Q: The target is a beta-lactamase-inhibitor-like, PepSY-like domain-containing protein from a Chitinophagaceae bacterium.

Target sequence: MTTPFISRFFGLLVSIALVSNSFAQENSIRNLQPVLTNGTYIKVYENIRSEFQKMFANAENVSWYTIDKNFLAKFSIDGLEKRALLNPKGKLIYEMSYGKEKHLPADIRKNVKRSYVEYAITSATLVEESNRSIWVINLEDEFGYAIVRVENNELEEVKKYLKVK

Starting minibinder, 91 residues: MLIFADVIALKDEEGRVTNLNISLFKDKDGEIVPPVDKDYEVDIDDDIEEIKEEIKKILSEELGIKNVDIIEEIANEDGSSYLFQVFVLED

Backbone model:
């Protein structure tokens, strides 16, 4: 449902959520909304892009979306898929990087492979929030999966699963 | 075909959870393809277990993803959001 606003002095919210079941009205489904512009909204968006550029000067293929009052950037740096969530003041809420074994810092990669000898690293996700950096690493061998987490150079096994044939 | 998901839970000024943004990732031929993102409007208390239950419900009922485990939750500094990481065990 869109709420039409007129005037360059007011923000325009455009929100379309039409995949929902009308019987269950507590939840609605919608795709991310591209940033829409008007006079006032353009200034906020330009400031958000400026703060983003300071943080991610090498970003490629940047797409912008709104989630409620926040701004989500989808982008890549050197082929690494990334997301950044920024608040309306341009402060970074989360930065996420979705990688593979090759994106792990060498010491983390070596520690993981030493502890999980027969496992392949199938994904490596970095989450950064404030001054925390957390790697969540998915591993697989012939018989199962392992999920490990690395924060402050400490490796923790989160869980192991057996494969179901 | 291993799928994992990230879920951003956003709170309003009164602390209620109002949005669950779900990003779905697929591993295709050894590559993580760009995710498909969906945003769900909700009205949930700020209770980690209630939020997890709603995430699992949406994954199952709306997206057909039934065998999941929520493996990490990360609150942001000012408490306005959570990031959940979801491991997907699909057949």
């Amino acid at each position: 449902m869109t709420t039409p606003f007129i005037s360059r002095f007011f923000g325009l919210l455009v929100s379309i959520a039409l995949v929902s079941n009308s019987f269950a009205q507590e939840n609605s489904i919608r795709n991310l909304q591209p940033v829409l512009t008007n006079g006032t909204y353009i200034k906020v968006y330009e400031n958000i892009r400026s703060e983003f550029q300071k943080m991610f000067a090498n970003a490629e293929n940047v797409s912008w979306y709104t989630i409620d009052k926040n701004f989500l950037a989808k982008f890549s740096i050197d082929g690494l898929e990334k997301r950044a969530l920024l608040n309306p003041k341009g402060k970074l809420i989360y930065e996420m990087s979705y990688g593979k074994e090759k994106h792990l810092p060498a010491d983390i990669r070596k520690n993981v492979k030493r502890s999980y000898v027969e496992y392949a690293i199938t994904s490596a996700t970095l989450v950064e929030e404030s001054n925390r950096s957390i790697w969540v690493i998915n591993l697989e061998d012939e018989f199962g999966y392992a999920i490990v987490r690395v924060e402050n150079n400490e490796l923790e096994e989160v869980k192991k699963y057996l494969k179901v044939k | 075909m291993l799928i994992f998901a990230d879920v951003i839970a956003l709170k309003d000024e009164e602390g209620r959870v109002t949005n669950l943004n779900i990003s779905l990732f697929k591993d295709k031929d050894g590559e993580i393809v760009p995710p498909v993102d969906k945003d769900y409007e909700v009205d949930i208390d700020d209770d980690i277990e209630e939020i997890k239950e709603e995430i699992k419900k949406i994954l199952s009922e709306e997206l057909g993803i039934k065998n999941v485990d929520i493996i990490e939750e990360i609150a942001n500094e000012d408490g306005s959001s959570y990031l959940f990481q979801v491991f997907v065990l699909e057949d």

How does this design sit?

A: Structures and outcomes here are all computed, and none reflects a measured affinity. The binder lays its strands across the target's. Strand 1 meets the target's Ile67, Leu85 and Tyr98, while strand 4 pairs backbone to backbone with the target loop holding Ser28 and Arg30. Strands 5 and 6 cover the target from Tyr94 across Val127 and Ile147 to Tyr161.

Q: Take a binder mutant with methionine in place of Leu10, on strand 1, and tyrosine in place of Glu72, on strand 5.

A: Predicted binding is essentially unchanged, so the start remains the working design. Met10 keeps leucine's contact with the target's Ile67 and also reaches Leu85. Tyr72 gives up a salt bridge to the target's Arg149 and only grazes it. The effects may cancel, or both may be small.

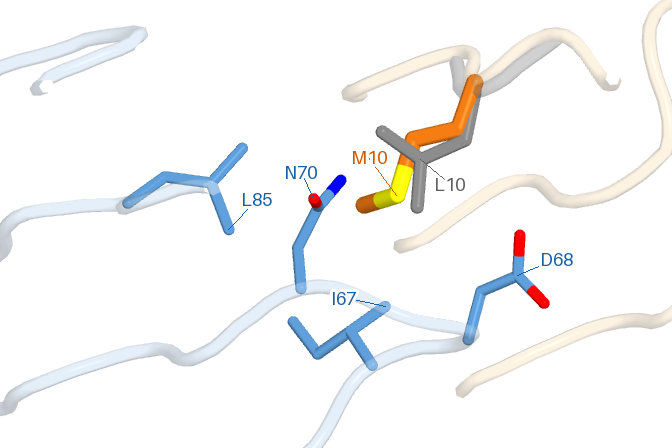
Methionine in place of Leu10 near the target's Ile67 and Leu85, with the old side chain gray, the new orange and target residues blue. Here and below, any dashes link polar atoms that lie close in one sampled model; the text counts only contacts that most of the models share.

Q: What about valine in place of Ile74, on strand 5, and arginine in place of Asn76, in the following loop?

A: That is a large predicted loss. Ile74 packs against the target's Val127 and Ile134, and Asn76 against Ile93, Tyr94 and Glu129. Valine may underfill its spot or arginine crowd the loop, but the mutant has no reliable pose to check.

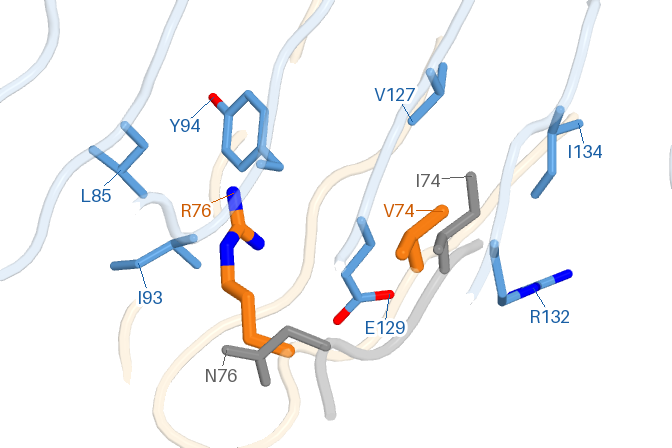
Valine in place of Ile74 and arginine in place of Asn76, near the target's Tyr94, Val127 and Glu129.

Q: Leucine in place of Glu31, on strand 3, with lysine in place of loop residue Glu77?

A: It underperforms badly in silico, with no dependable placement. Glu31 hardly reaches the target's Lys100. Glu77 hydrogen-bonds to the target's Ser130 but sits near the like-charged Glu129, so lysine might seem helpful. The contacts leave this result unexplained.

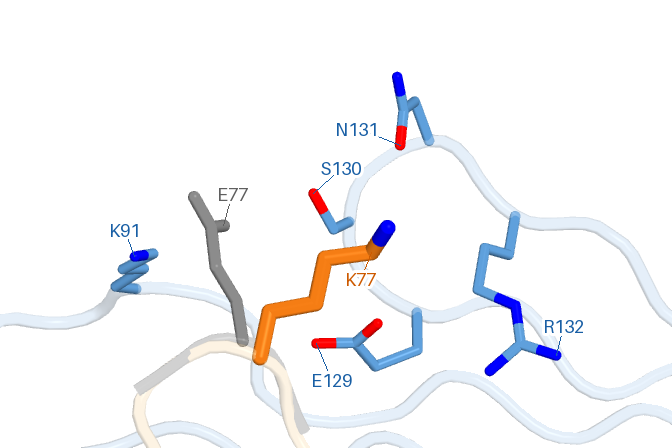
Lysine in place of Glu77, overlaid on the working pose near the target's Lys91, Glu129 and Ser130.

Q: Glutamine in place of Asn76, and phenylalanine in place of Leu83 on strand 6?

A: The pair is predicted to weaken binding sharply. Both original residues lie against the target's Tyr94, and Leu83 also touches Met96 and Val127. Larger side chains may not fit, though the mutant's position is uncertain.

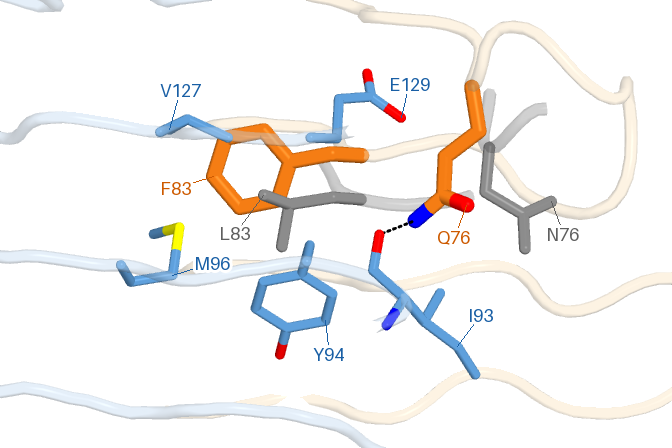
Phenylalanine in place of Leu83 and glutamine in place of Asn76, around the target's Tyr94 and Met96.

Q: Serine in place of Lys38, on strand 4, and aspartate in place of Gln85, on strand 6?

A: A steep predicted loss follows, leaving no trustworthy pose. Lys38 hydrogen-bonds to the target's Asn31, and Gln85 rests on Val136. Serine may fall short, and a charge beside valine could be costly to bury.

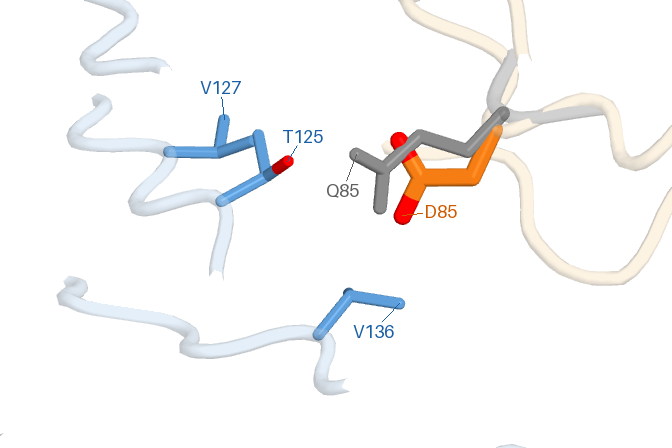
Aspartate in place of Gln85, overlaid on the working pose near the target's Val136.

Q: Alanine in place of Asp39, on strand 4, and asparagine in place of Leu89, on strand 6?

A: This mutant greatly underperforms in silico and finds no clear seat. Alanine can keep Asp39's backbone bond with the target's Arg30, but not its salt bridge. Polar asparagine probably suits the ring of the target's Tyr161 less well than leucine.

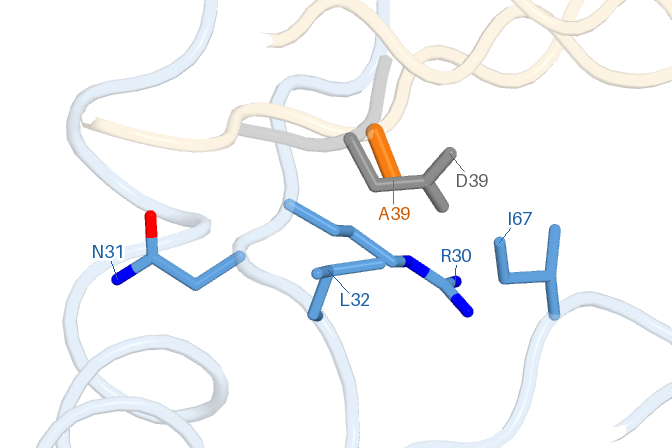
Alanine in place of Asp39, near the target's Arg30.

Q: Threonine in place of Ile32 on strand 3, alanine in place of loop residue Val42, and proline in place of Leu83?

A: Together they are predicted to weaken binding greatly, with no settled pose. Ile32 leans on the target's Lys100, and Val42 only brushes Asn27. Proline is a plausible suspect: lacking an amide hydrogen, it could distort the strand where Leu83's backbone bonds to the target's Tyr94.

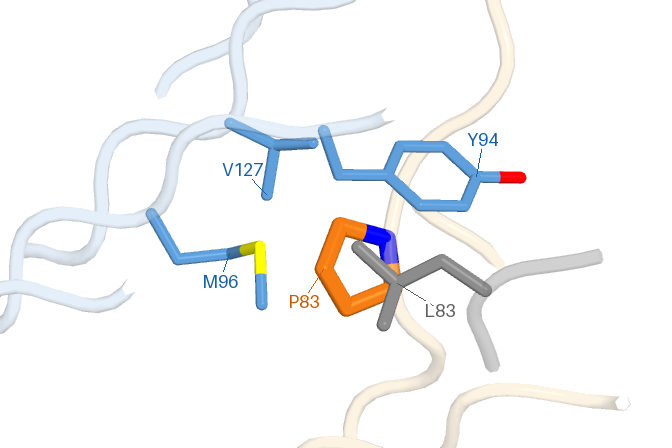
Proline in place of Leu83, overlaid on the working pose near the target's Tyr94, Met96 and Val127.

Q: Arginine in place of Leu10, with methionine in place of Glu72?

A: The predicted loss is large and the placement unreliable. The salt bridge to the target's Arg149 also vanished in the tolerated tyrosine mutant, so suspicion falls more on putting a charge beside the target's nonpolar Ile67.

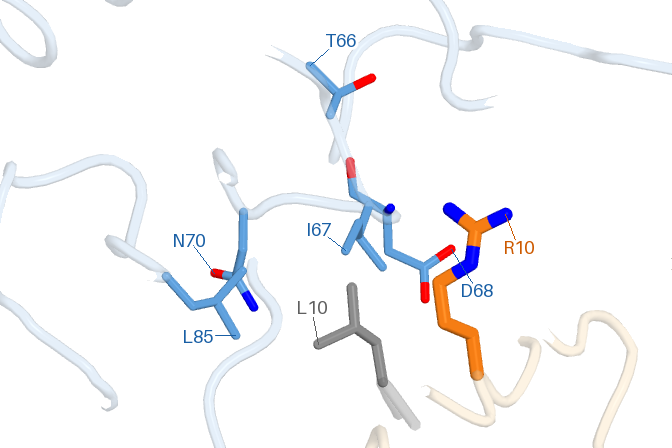
Arginine in place of Leu10, near the target's Ile67 and Leu85.

Q: Leucine in place of Phe4 on strand 1, tyrosine in place of Leu10, and lysine in place of Asn76?

A: In silico it underperforms by a wide margin, without a credible pose. Phe4 loses the ring it sets against the target's Tyr98, while bigger residues face Ile67 and the Tyr94 region. Any of these could be responsible.

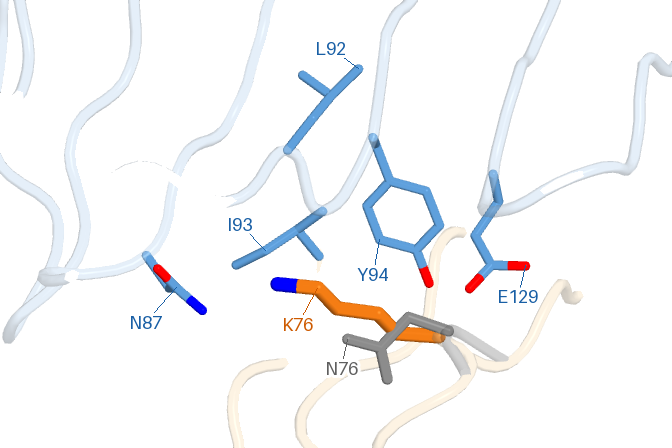
Lysine in place of Asn76, overlaid on the working pose near the target's Ile93, Tyr94 and Glu129.

Q: On strand 4, proline in place of Asp37, phenylalanine in place of Tyr40, and aspartate in place of Glu41?

A: They bring a heavy predicted loss and no firm placement. Asp37 forms salt bridges with the target's Lys74 and Arg83, Tyr40 touches Ile29, and Glu41 pairs with Arg30. Proline removes a charge and may also disturb the neighboring backbone pairing.

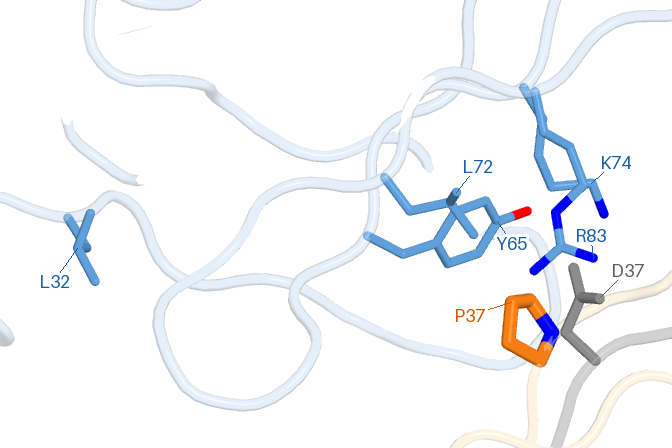
Proline in place of Asp37, near the target's Leu32, Lys74 and Arg83.

Q: On strand 5, tryptophan in place of Ile71, arginine in place of Glu72, and arginine in place of Ala75?

A: Binding is predicted to weaken drastically, and the pose becomes uncertain. Tryptophan may be too bulky where Ile71 meets the target's Ile147, and Arg72 would face the like-charged Arg149. Ala75 only skims the target's Tyr94 and Glu129.

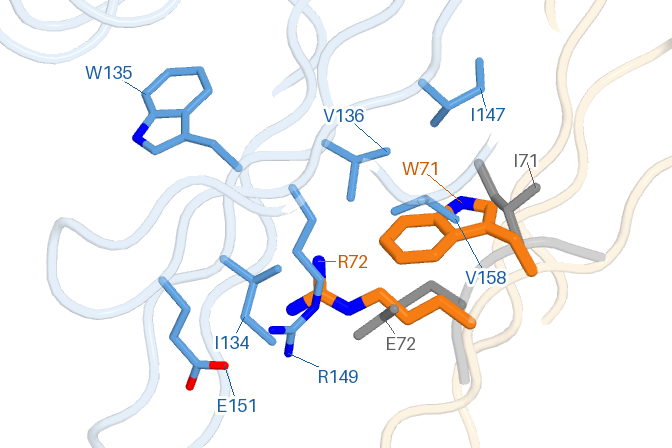
Tryptophan in place of Ile71 and arginine in place of Glu72, overlaid on the working pose near the target's Ile147 and Arg149.

Q: Glutamate in place of Leu10, with serine in place of Ala75?

A: This gives a large predicted loss, with no convincing pose. Since Ala75 makes so little contact, the likelier cause is a charge against the target's Ile67, though that change is not isolated.

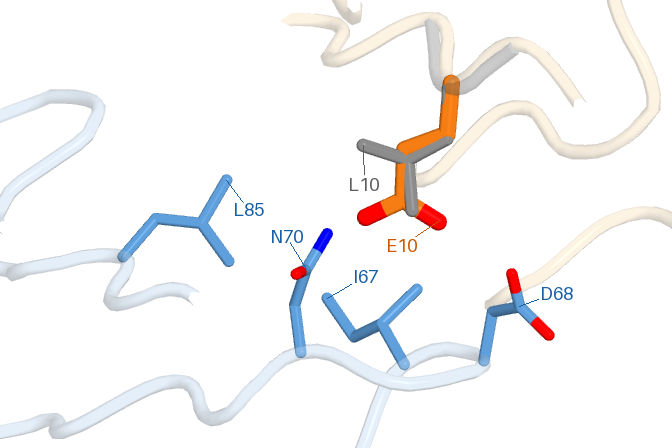
Glutamate in place of Leu10, overlaid on the working pose near the target's Ile67 and Leu85.

Q: Asparagine in place of Asp37, aspartate in place of Asn76, and methionine in place of Glu77?

A: The mutant underperforms severely in silico and cannot be placed reliably. Neutral Asn37 cannot form salt bridges with the target's Lys74 and Arg83, Asp76 may repel Glu129, and Met77 lacks glutamate's polar tip near Ser130.

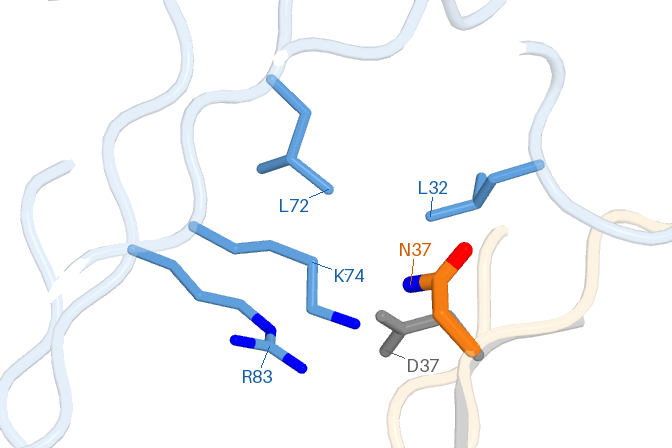
Asparagine in place of Asp37, overlaid on the working pose near the target's Lys74 and Arg83.

Q: Aspartate in place of Glu41, with lysine in place of Phe87 on strand 6?

A: These are predicted to weaken binding substantially, leaving the pose in doubt. Phe87 covers the target's Asn138, Tyr145, Ile147 and Tyr161, a largely hydrophobic patch that probably suits lysine poorly. Shorter Asp41 may also reach the target's Arg30 less easily.

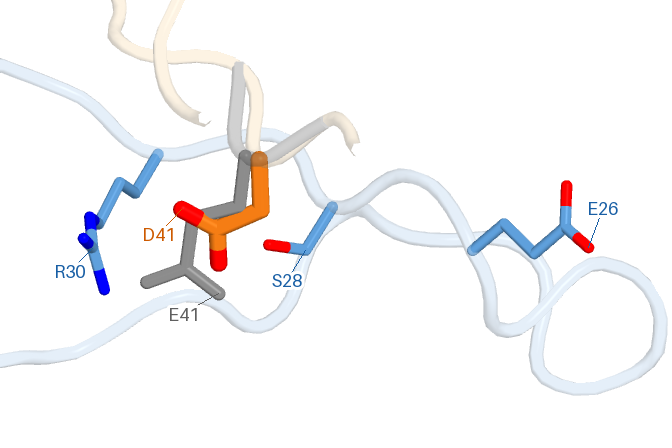
Aspartate in place of Glu41, overlaid on the working pose near the target's Ser28 and Arg30.

Q: Asparagine in place of Asp12, on strand 1, with histidine in place of Glu41?

A: This is a large predicted gain, and the mutant becomes the working design. The contacts hardly explain it. Binder position 12 has no lasting target contact either way, and His41 loses the backbone bond to the target's Ser28 and the salt bridge to Arg30. The binder's Phe25 does newly touch the target's Arg83.

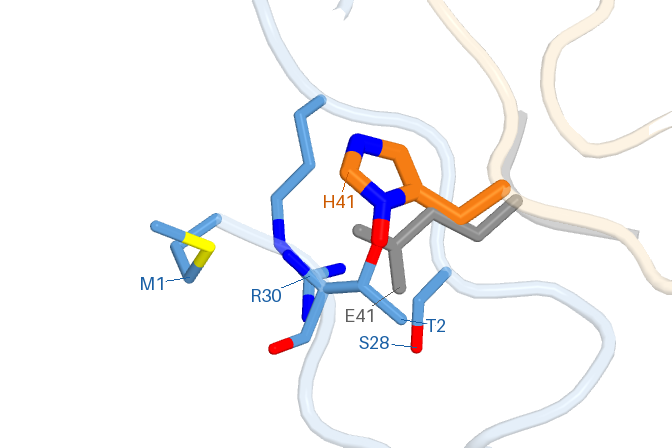
Histidine in place of Glu41, near the target's Ser28 and Arg30.

Q: Phenylalanine in place of Asp27 on strand 2, glutamate in place of His41, and alanine in place of Ser81 on strand 6?

A: It outperforms the working design in silico, and all three changes carry forward. Phe27 trades a salt bridge with the target's Lys100 for packing on Ser123 and Asn138. Glu41 regains its bonds to Ser28 and Arg30. Ala81 keeps the backbone bond to the target's Tyr94 and adds packing there.

Elsewhere, the binder's Leu2 and Phe87 gain contacts with the target's Tyr161, while Phe25 leaves Arg83, Ile71 leaves Ile147, and Gln85 leaves Val136. Added nonpolar contact may help, but no single change can take the credit.

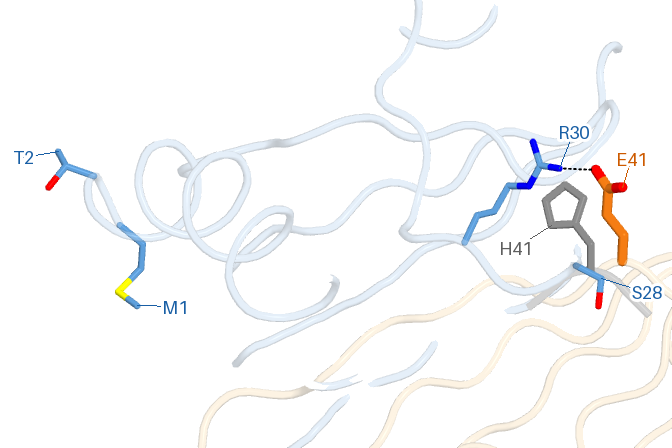
Glutamate in place of His41, near the target's Ser28 and Arg30.

Q: Methionine in place of Phe25, on strand 2, with serine in place of Ala81?

A: The result is a large predicted loss. Met25 still touches the target's Tyr98, but Ser81 keeps only its backbone bond to Tyr94. The pose shifts, pulling the binder's Leu2 off the target's Tyr161 and Phe27 off Asn138. Earlier working designs carried Ser81, so losing Phe25's ring may matter too.

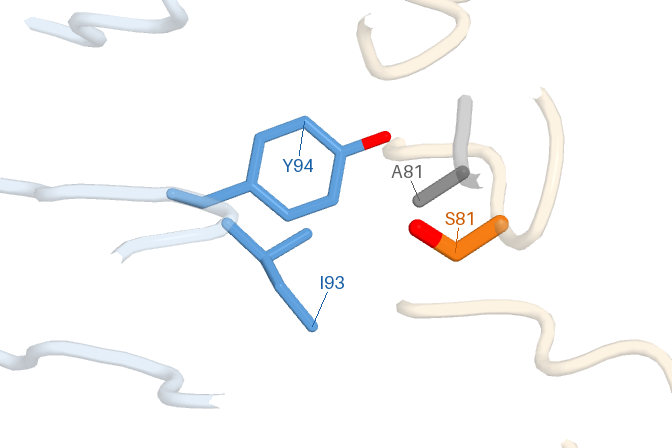
Serine in place of Ala81, near the target's Ile93 and Tyr94.

Q: Methionine in place of Ile8, on strand 1, with histidine in place of Asp69, on strand 5?

A: It underperforms markedly in silico, with no assured pose. Ile8 rests on the target's Leu85, while Asp69 forms a salt bridge with Lys159 and a hydrogen bond with Tyr161. Losing that acid is a plausible cause, though methionine may contribute.

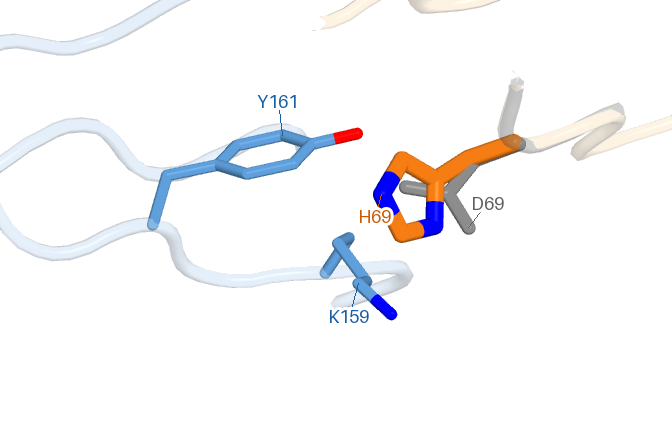
Histidine in place of Asp69, overlaid on the working pose near the target's Lys159 and Tyr161.

Q: Which design comes out best?

A: The one differing from the start by Asn12, Phe27 and Ala81. It is predicted to bind far more strongly, with a confidently modelled interface.

Final sequence: MLIFADVIALKNEEGRVTNLNISLFKFKDGEIVPPVDKDYEVDIDDDIEEIKEEIKKILSEELGIKNVDIIEEIANEDGSAYLFQVFVLED

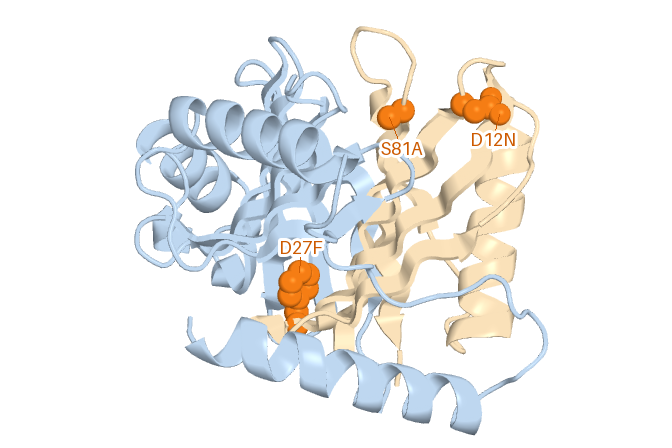
The final complex, target pale blue and binder pale orange, with side chains that differ from the start as orange spheres.

Q: What does this target want from a binder?

A: Since changes came in groups, each preference is an inference. The predictions favor a close, mostly nonpolar fit around the target's Tyr94, using the binder's Ile74, Asn76, Ala81 and Leu83 and their backbone hydrogen bonds. They favor aromatic rings at binder positions 4 and 25 against Tyr98, at 27 by Ser123 and Asn138, and at 87 over Val136 and Ile147. Leu89 suits the target's Tyr161, and leucine or methionine at position 10 suits Ile67.

Acids at binder positions 37 and 69 complement the target's Lys74, Arg83 and Lys159, whereas the salt bridges from 41 and 72 look negotiable. The predictions argue against charges on the hydrophobic patches, proline in the contacting strands, and replacing Asn76 or enlarging Leu83.